The site on this Bacillaceae transposase/invertase (TIGR01784 family) posed a problem of mixed chemistry. Its helices and adjoining loops placed aliphatic side chains among amides and charged groups, so a binder had to cover nonpolar surface while leaving polar atoms with partners or access to water. The binder was a 123-residue nanobody.

Target sequence: MLRRKDLLTTTELLEVRKLQNLILGSNSIFKTKRLERRIYEICENAEKRYHEFKGVKNERMDEISRIQDARREGKKEGVKEVVMALRNSGMQLKEISSYTHIDVQELELLLKE

Starting nanobody: QVQLQESGGGLVQAGGSLRLSCAASERTVSSMNMGWFRQAPGREREFLAQILDSDGSTYYAESVKDRTTISRDNAKNTVYLEMNNLNADDTGIYFCAAWKWNGNGLIITEVYWGQGTQVTVSS

Predicted structure:
């Protein structure tokens, strides 16, 4: 599992380093607590961003599973519908092909209808 | 427990360079984050440079990054600071520090300081 600092962008990590170094050099408890609060805010935003990303990824994987099930069951209209939904959500045909093991040419033919 | 001893301070001419050493007790340089701070009278300690225990990554204060280098020698358990193009504003006591973060890598849990070494920049 990723550590909280591993969730930070490069810019966020540099800001956290700056805040940590200001805390190390500070003689003021008030300043230290303010700087610690800022670090927690940065990390909370990164955690929220990570959880939102995981939610979107789980939804797409569920749709990919439904494509595989529909194809196994011979339900071509169901496969097309979910493939179109994944395309509309921003997924590229190469990406859909990689997860479903359906050739890009087959996906293109499916969508021409 | 952790003991840090700075050396290499003294009188330096403006435009010159300094090279400080921080000798640490066994395992400190390879097991803790290390850094350099300086302090002018009446001011808080100012961060200059750090080197991380995990991968040796370095980070520098913006005000000095163009003329400052931190390095370490794990075999000698020593951290170094080089700073070039000194001016009178660089006068102060230079401290070596060692610290750890908690498991999150966010909160400082242990901090150790050396006694400091005086650097005086003359014109």
């Amino acid at each position: 599992m990723l550590r909280r600092k591993d969730l930070l962008t490069t810019t966020e990590l540099l800001e956290v380093r700056k805040l940590q170094n200001l805390i190390l050099g500070s003689n003021s408890i008030f300043k230290t607590k303010r700087l610690e609060r800022r670090i927690y805010e940065i990390c909370e935003n990164a955690e929220k961003r990570y959880h939102e990303f995981k939610g979107v990824k789980n939804e797409r994987m569920d749709e990919i599973s439904r494509i595989q099930d529909a194809r196994r069951e011979g339900k071509k209209e169901g496969v097309k519908e979910v493939v179109m939904a994944l395309r509309n959500s921003g997924m590229q045909l190469k990406e859909i092909s990689s997860y479903t093991h359906i050739d890009v040419q087959e996906l293109e033919l499916l969508l021409k209808e | 427990q952790v003991q840090l001893q700075e050396s290499g301070g003294g009188l330096v001419q403006a435009g010159g360079s300094l090279r400080l050493s921080c000798a640490a007790s066994e395992r400190t340089v390879s097991s803790m984050n290390m850094g350099w701070f300086r302090q002018a009278p009446g001011r808080e300690r100012e961060f200059l440079a750090q080197i991380l225990d995990s991968d040796g990554s370095t980070y520098y204060a913006e005000s000095v990054k163009d003329r400052t280098t931190i390095s370490r020698d794990n075999a000698k358990n020593t951290v170094y600071l080089e700073m070039n193009n000194l001016n009178a504003d660089d006068t102060g006591i230079y401290f070596c520090a060692a610290w750890k973060w908690n498991g999150n890598g966010l909160i400082i849990t242990e901090v150790y300081w050396g006694q400091g070494t005086q650097v005086t920049v003359s014109s």

Structures and outcomes alike were computed rather than measured, reflecting how a predictive model judged each variant's interface. Residues were numbered sequentially, not by an antibody scheme, and each trial was compared with the best design so far, the parent.

Initially, the binder's framework residue F37 and CDR3 residues W99, I108 and V111 gathered around target L24. Framework E44, R45 and F47 engaged the target between N21 and K31, while the backbone of binder G105 and L106 hydrogen-bonded to target Q20.

## Trial 1: Y59F

In the computational screen, Y59F was predicted to leave binding unchanged. This CDR2 ring lay against target L14 and R17 with or without its hydroxyl, which suggested that the hydroxyl contributed little. Binder W101 lost contact with target R17, and the parent was retained.

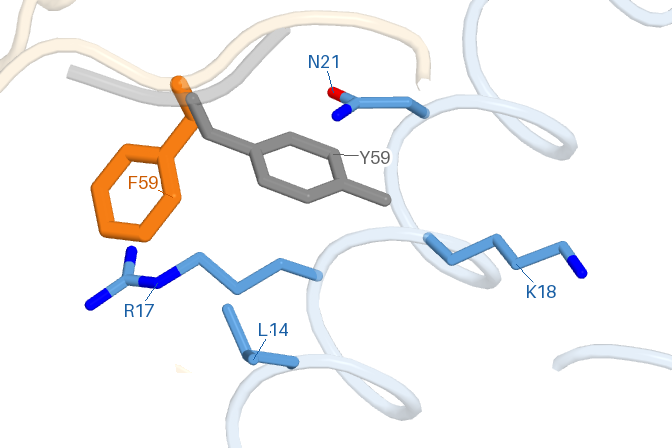
Y59F beside target L14, R17, K18 and N21, with the old side chain gray, the new one orange and target residues blue. In every panel, a dashed line is a polar contact in that particular model; the text goes by what most predictions agree on, which may be fewer bonds.

## Trial 2: G103Y

With G103Y, affinity was expected to stay about the same. The CDR3 glycine had only grazed target R3, whereas tyrosine rested against it, and binder W101 again parted from target R17. The added contact brought no evident net benefit, and the change was dropped.

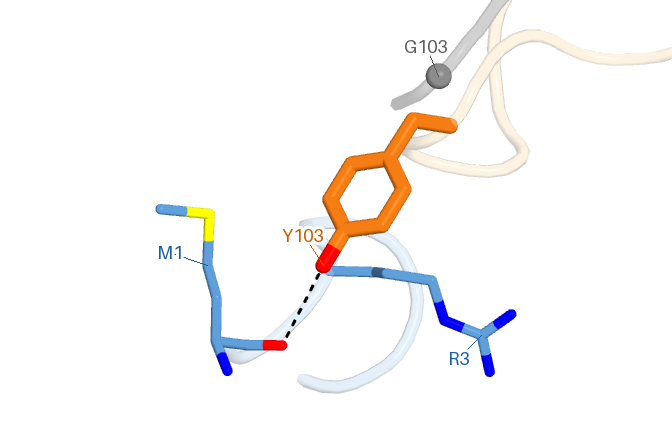
G103Y with target M1 and R3.

## Trial 3: W99I

The binder carrying W99I was predicted to perform like the parent. Isoleucine preserved this CDR3 position's contact with target L24, implying that a smaller hydrophobe could serve. Elsewhere, binder L52 met target R17 and binder L106 left target C43. Tryptophan was kept.

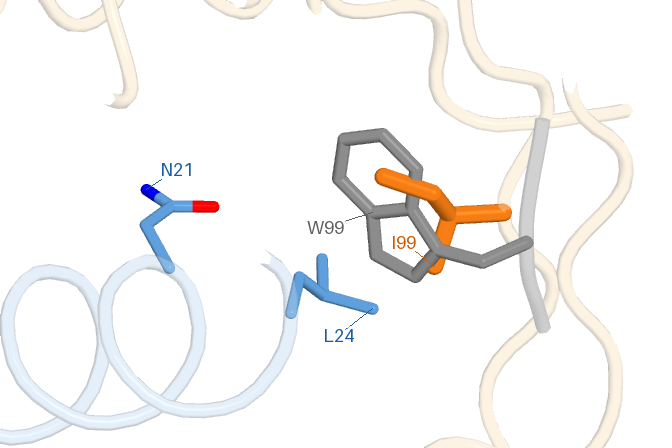
W99I with target N21 and L24.

## Trial 4: W101L

Variant W101L gave a predicted gain in affinity and became the parent. The CDR3 tryptophan had lain against target R17 and Q20, whereas leucine only brushed Q20, and a hydrogen bond appeared between binder Q50 and target N21. Removing the bulky indole may have let neighbouring groups settle better against this polar stretch of helix.

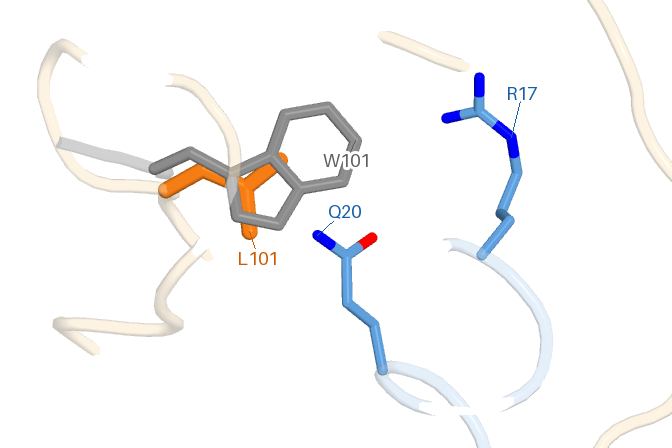
W101L with target R17 and Q20.

## Trial 5: W99Q and G105R

Checked in silico, W99Q with G105R looked like a downgrade and was discarded. Glutamine made only glancing contact with target N21 and L24, where tryptophan had covered L24. Arginine found no stable partner, and the glycine's backbone hydrogen bond to target Q20 disappeared. Binder L106 gained target V16, while binder I107 lost target Y40. Poorer nonpolar cover of L24 was a plausible cause, but the two CDR3 changes were not separated.

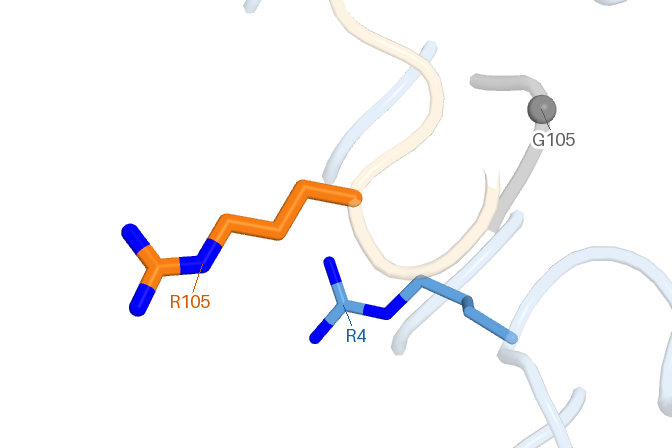
G105R near target R4, with the old binder laid onto the new pose.

## Trial 6: Q50S

The screen predicted that Q50S would leave binding much as it was. The shorter CDR2 side chain scarcely reached target N21 and lost the hydrogen bond to it, while the backbone of binder G105 gained one to target R17. The N21 bond thus seemed dispensable or replaceable, although glutamine stayed.

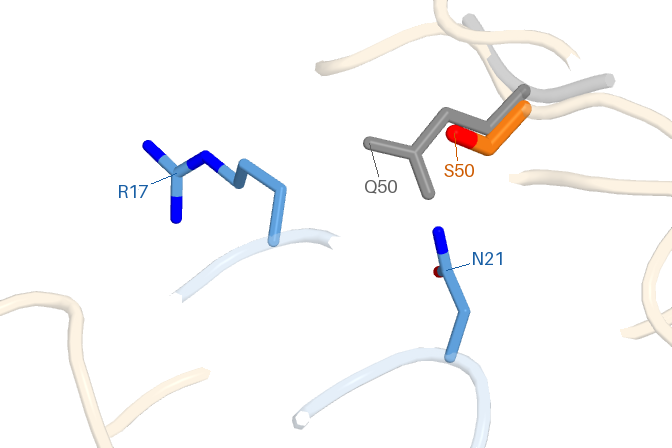
Q50S with target R17 and N21.

## Trial 7: L106M and V111N

With L106M and V111N together, affinity was expected to increase, and both CDR3 changes were carried forward. In the parent, leucine had contacted target I39 and C43. Methionine reached target K5, L8, V16 and C43 and kept the backbone hydrogen bond to Q20, perhaps because its flexible, unbranched chain fitted better among them. Asparagine lay against target L24, as valine had. The contacts pointed toward methionine, but neither change was tested alone.

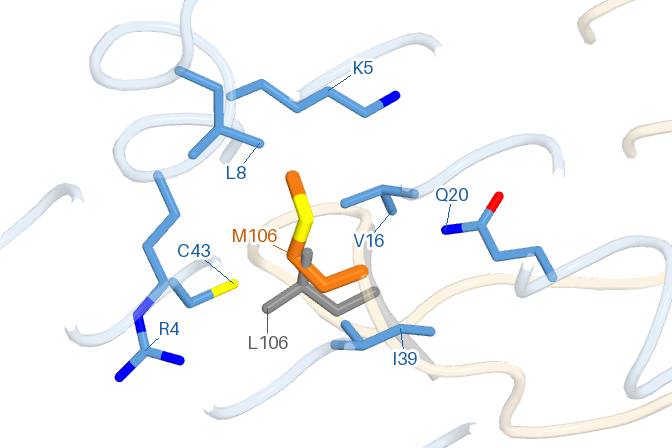
L106M among target R4, K5, L8, V16, Q20, I39 and C43.

## Trial 8: W99P and L101N

The binder carrying W99P and L101N was predicted to fall far short of the parent and was rejected. The original CDR3 residues had contacted target L24 and Q20, respectively, but the variant could not be placed reliably, leaving no new contacts to interpret. Proline restricts the backbone and removes an amide hydrogen, so it may have distorted the loop; asparagine may also have contributed.

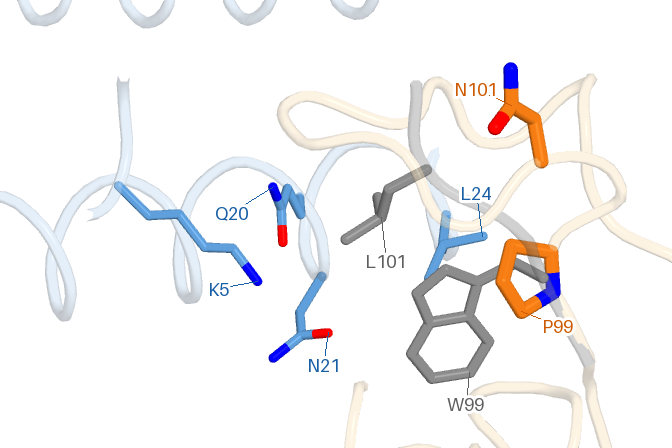
W99P and L101N near target K5, Q20, N21 and L24, with the variant laid onto the earlier design's pose.

## Trial 9: G105T

Variant G105T showed predicted parity with the parent and was not adopted. Threonine lost this CDR3 position's backbone hydrogen bond to target Q20 and only skimmed target R4, I39 and C43. Binder I107 gained target E36, while binder Q50 lost target R17. The glycine's bond therefore appeared inessential, and its loss alone was unlikely to explain trial 5.

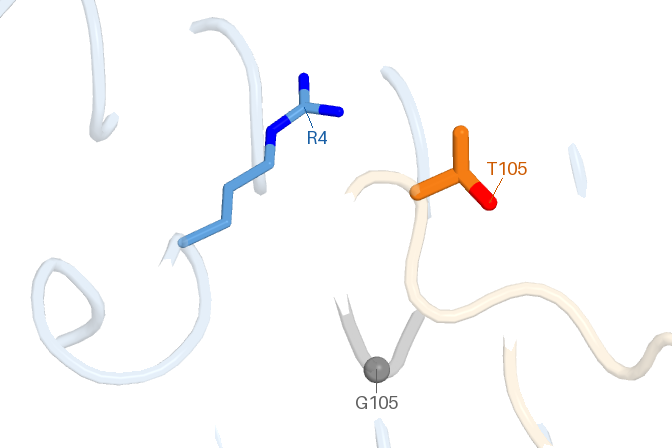
G105T near target R4, with the old binder laid onto the new pose.

## Trial 10: I107F

In silico, I107F looked like an upgrade, and it entered the parent. Isoleucine at this CDR3 position had contacted only target Y40, whereas phenylalanine spanned E36, I39 and Y40 on one face of a helix. The broader ring probably suited the surface formed by the tyrosine ring, the isoleucine and the methylene groups of glutamate.

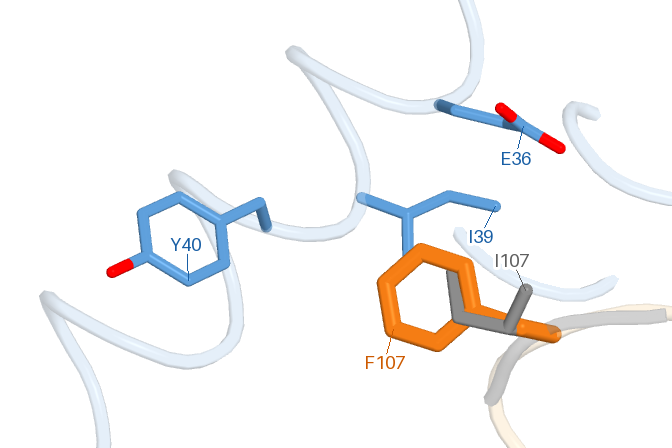
I107F with target E36, I39 and Y40.

## Trial 11: M32Y

In the screen, M32Y was predicted to make no appreciable difference to binding. Neither side chain at this CDR1 position had a persistent contact with the target, so the ring apparently had nothing to engage. Methionine remained.

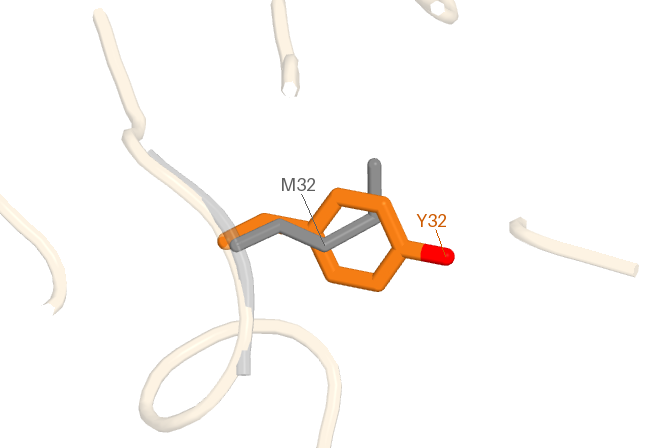
M32Y, with no target residue close enough to draw.

## Trial 12: S31R

Following S31R, affinity was expected to hold steady. The CDR1 serine lay off the interface, and even the long, charged arginine found no lasting partner on the target. The parent stood.

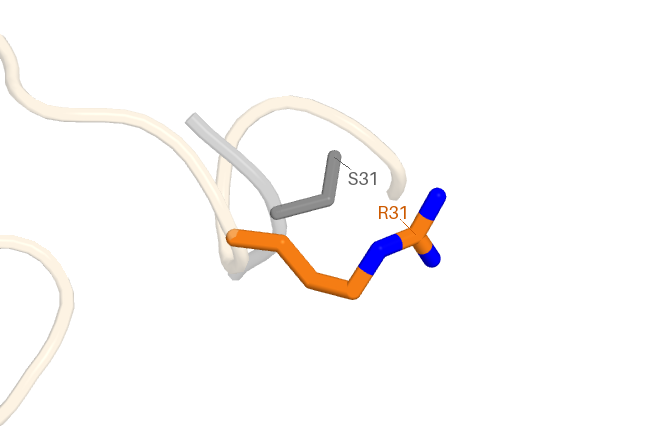
S31R, with no target residue within drawing range.

## Trial 13: G103P

When assessed, G103P matched the parent in predicted binding and was set aside. Glycine had no consistent target contact in this parent; proline grazed target R3, and binder N104 met target R4. This part of CDR3 seemed to tolerate a stiffer backbone without profiting from it.

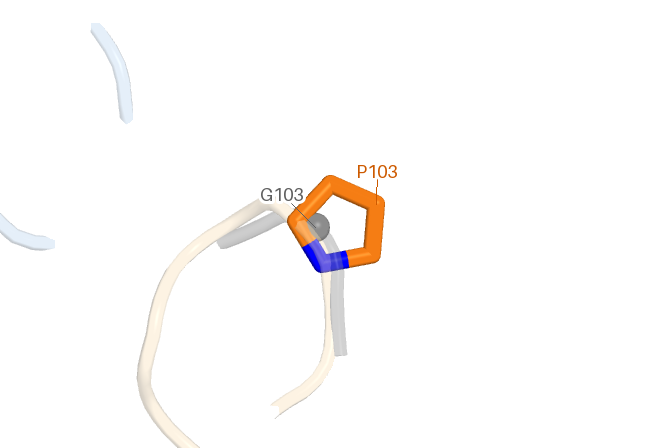
G103P, with no target residue near enough to be shown.

## Trial 14: M34I

Variant M34I left predicted affinity about level. Neither residue at this CDR1 position engaged the target, and a contact gained between binder N104 and target R4 again brought no evident advantage. The change was not kept.

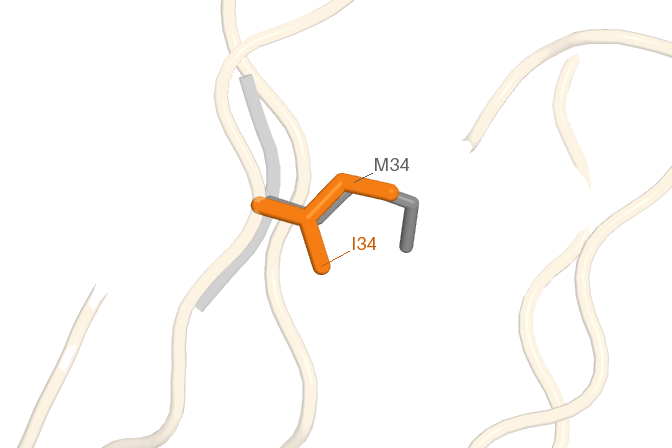
M34I, with no target residue close enough to appear.

## Trial 15: W99L and F107E

Examined computationally, W99L with F107E looked like a severe downgrade and was discarded. Leucine maintained contact with target L24, but glutamate gave up the ring's contacts with target E36, I39 and Y40 and only brushed Q20. Binder L101 lost target Q20, and binder I108 lost Q20 and I23. New contacts from binder Y59 to target L14 and from binder N104 to target R4 and K5, the last a backbone hydrogen bond, did not compensate.

Glutamate was the likelier cause, since it replaced a nonpolar ring with negative charge near target E36, and position 99 had earlier tolerated isoleucine. The pairing, however, left this unproven.

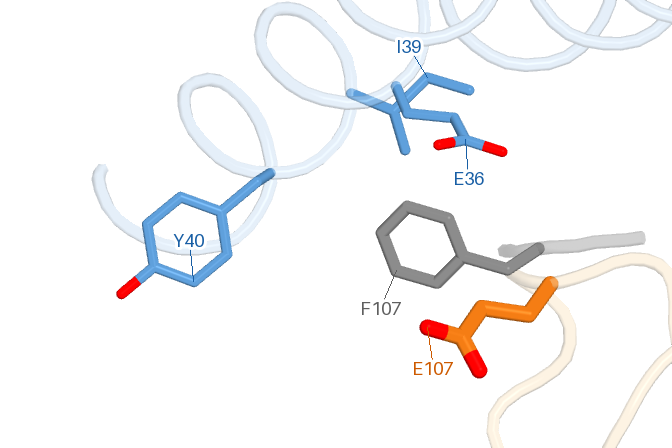
F107E with target E36, I39 and Y40.

## Trial 16: L52R

The screen predicted essentially unchanged binding for L52R. The CDR2 leucine had hardly reached target R17, and arginine placed a second positive charge close to it. Solvent exposure and side-chain mobility may have softened the repulsion, although the contacts did not settle this. Leucine was retained.

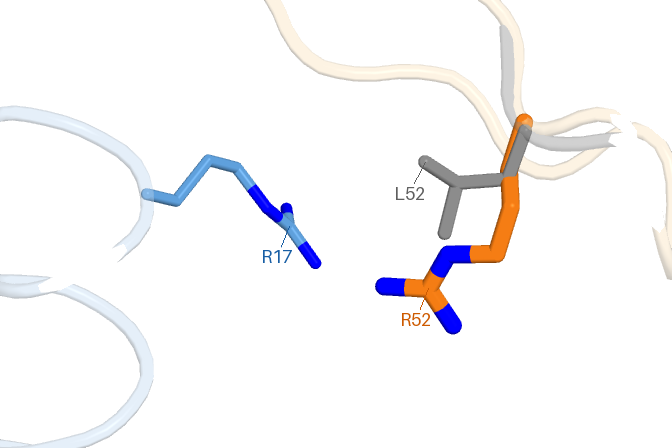
L52R with target R17.

## The resulting design

The best design combined W101L, L106M, V111N and I107F. It was predicted to bind far better than the starting nanobody, with moderate confidence in the modelled interface.

Final sequence: QVQLQESGGGLVQAGGSLRLSCAASERTVSSMNMGWFRQAPGREREFLAQILDSDGSTYYAESVKDRTTISRDNAKNTVYLEMNNLNADDTGIYFCAAWKLNGNGMFITENYWGQGTQVTVSS

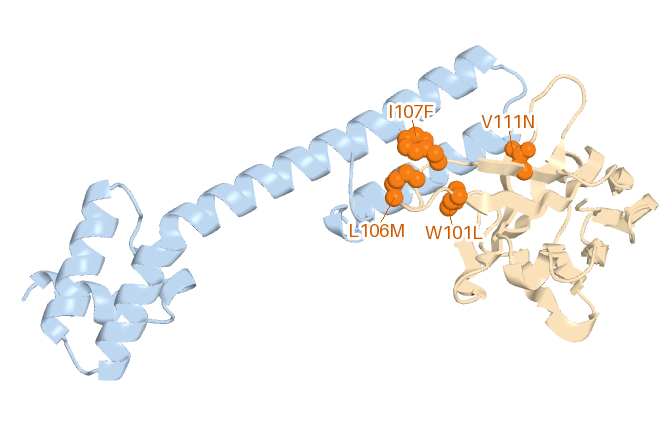
The whole final complex, with the target pale blue, the binder pale orange and side chains that differ from the start as orange spheres.

The predictions favored a binder that enclosed target L24 in a largely nonpolar cluster, here F37, W99, I108, N111 and W113. Beside it, binder E44 formed a salt bridge with target K31 and hydrogen bonds to S26 and N27, binder R45 paired its backbone with target G25, and binder F47 lay against target N21. These framework residues were never varied, so their importance was inferred from contacts alone.

All the predicted gains came from CDR3. They favored leucine over tryptophan at 101, beside target Q20, and an aromatic ring at 107, across target E36, I39 and Y40. Methionine at 106, reaching target K5, L8, V16 and C43, was favored in company with asparagine at 111, and position 99 accepted either tryptophan or isoleucine. The changes tried in CDR1, in CDR2 and at 103 offered no predicted advantage. On the evidence of paired changes only, the predictions argued against glutamine or proline at 99, asparagine at 101, arginine at 105 and negative charge at 107, and for keeping nonpolar side chains against target L24 and Y40.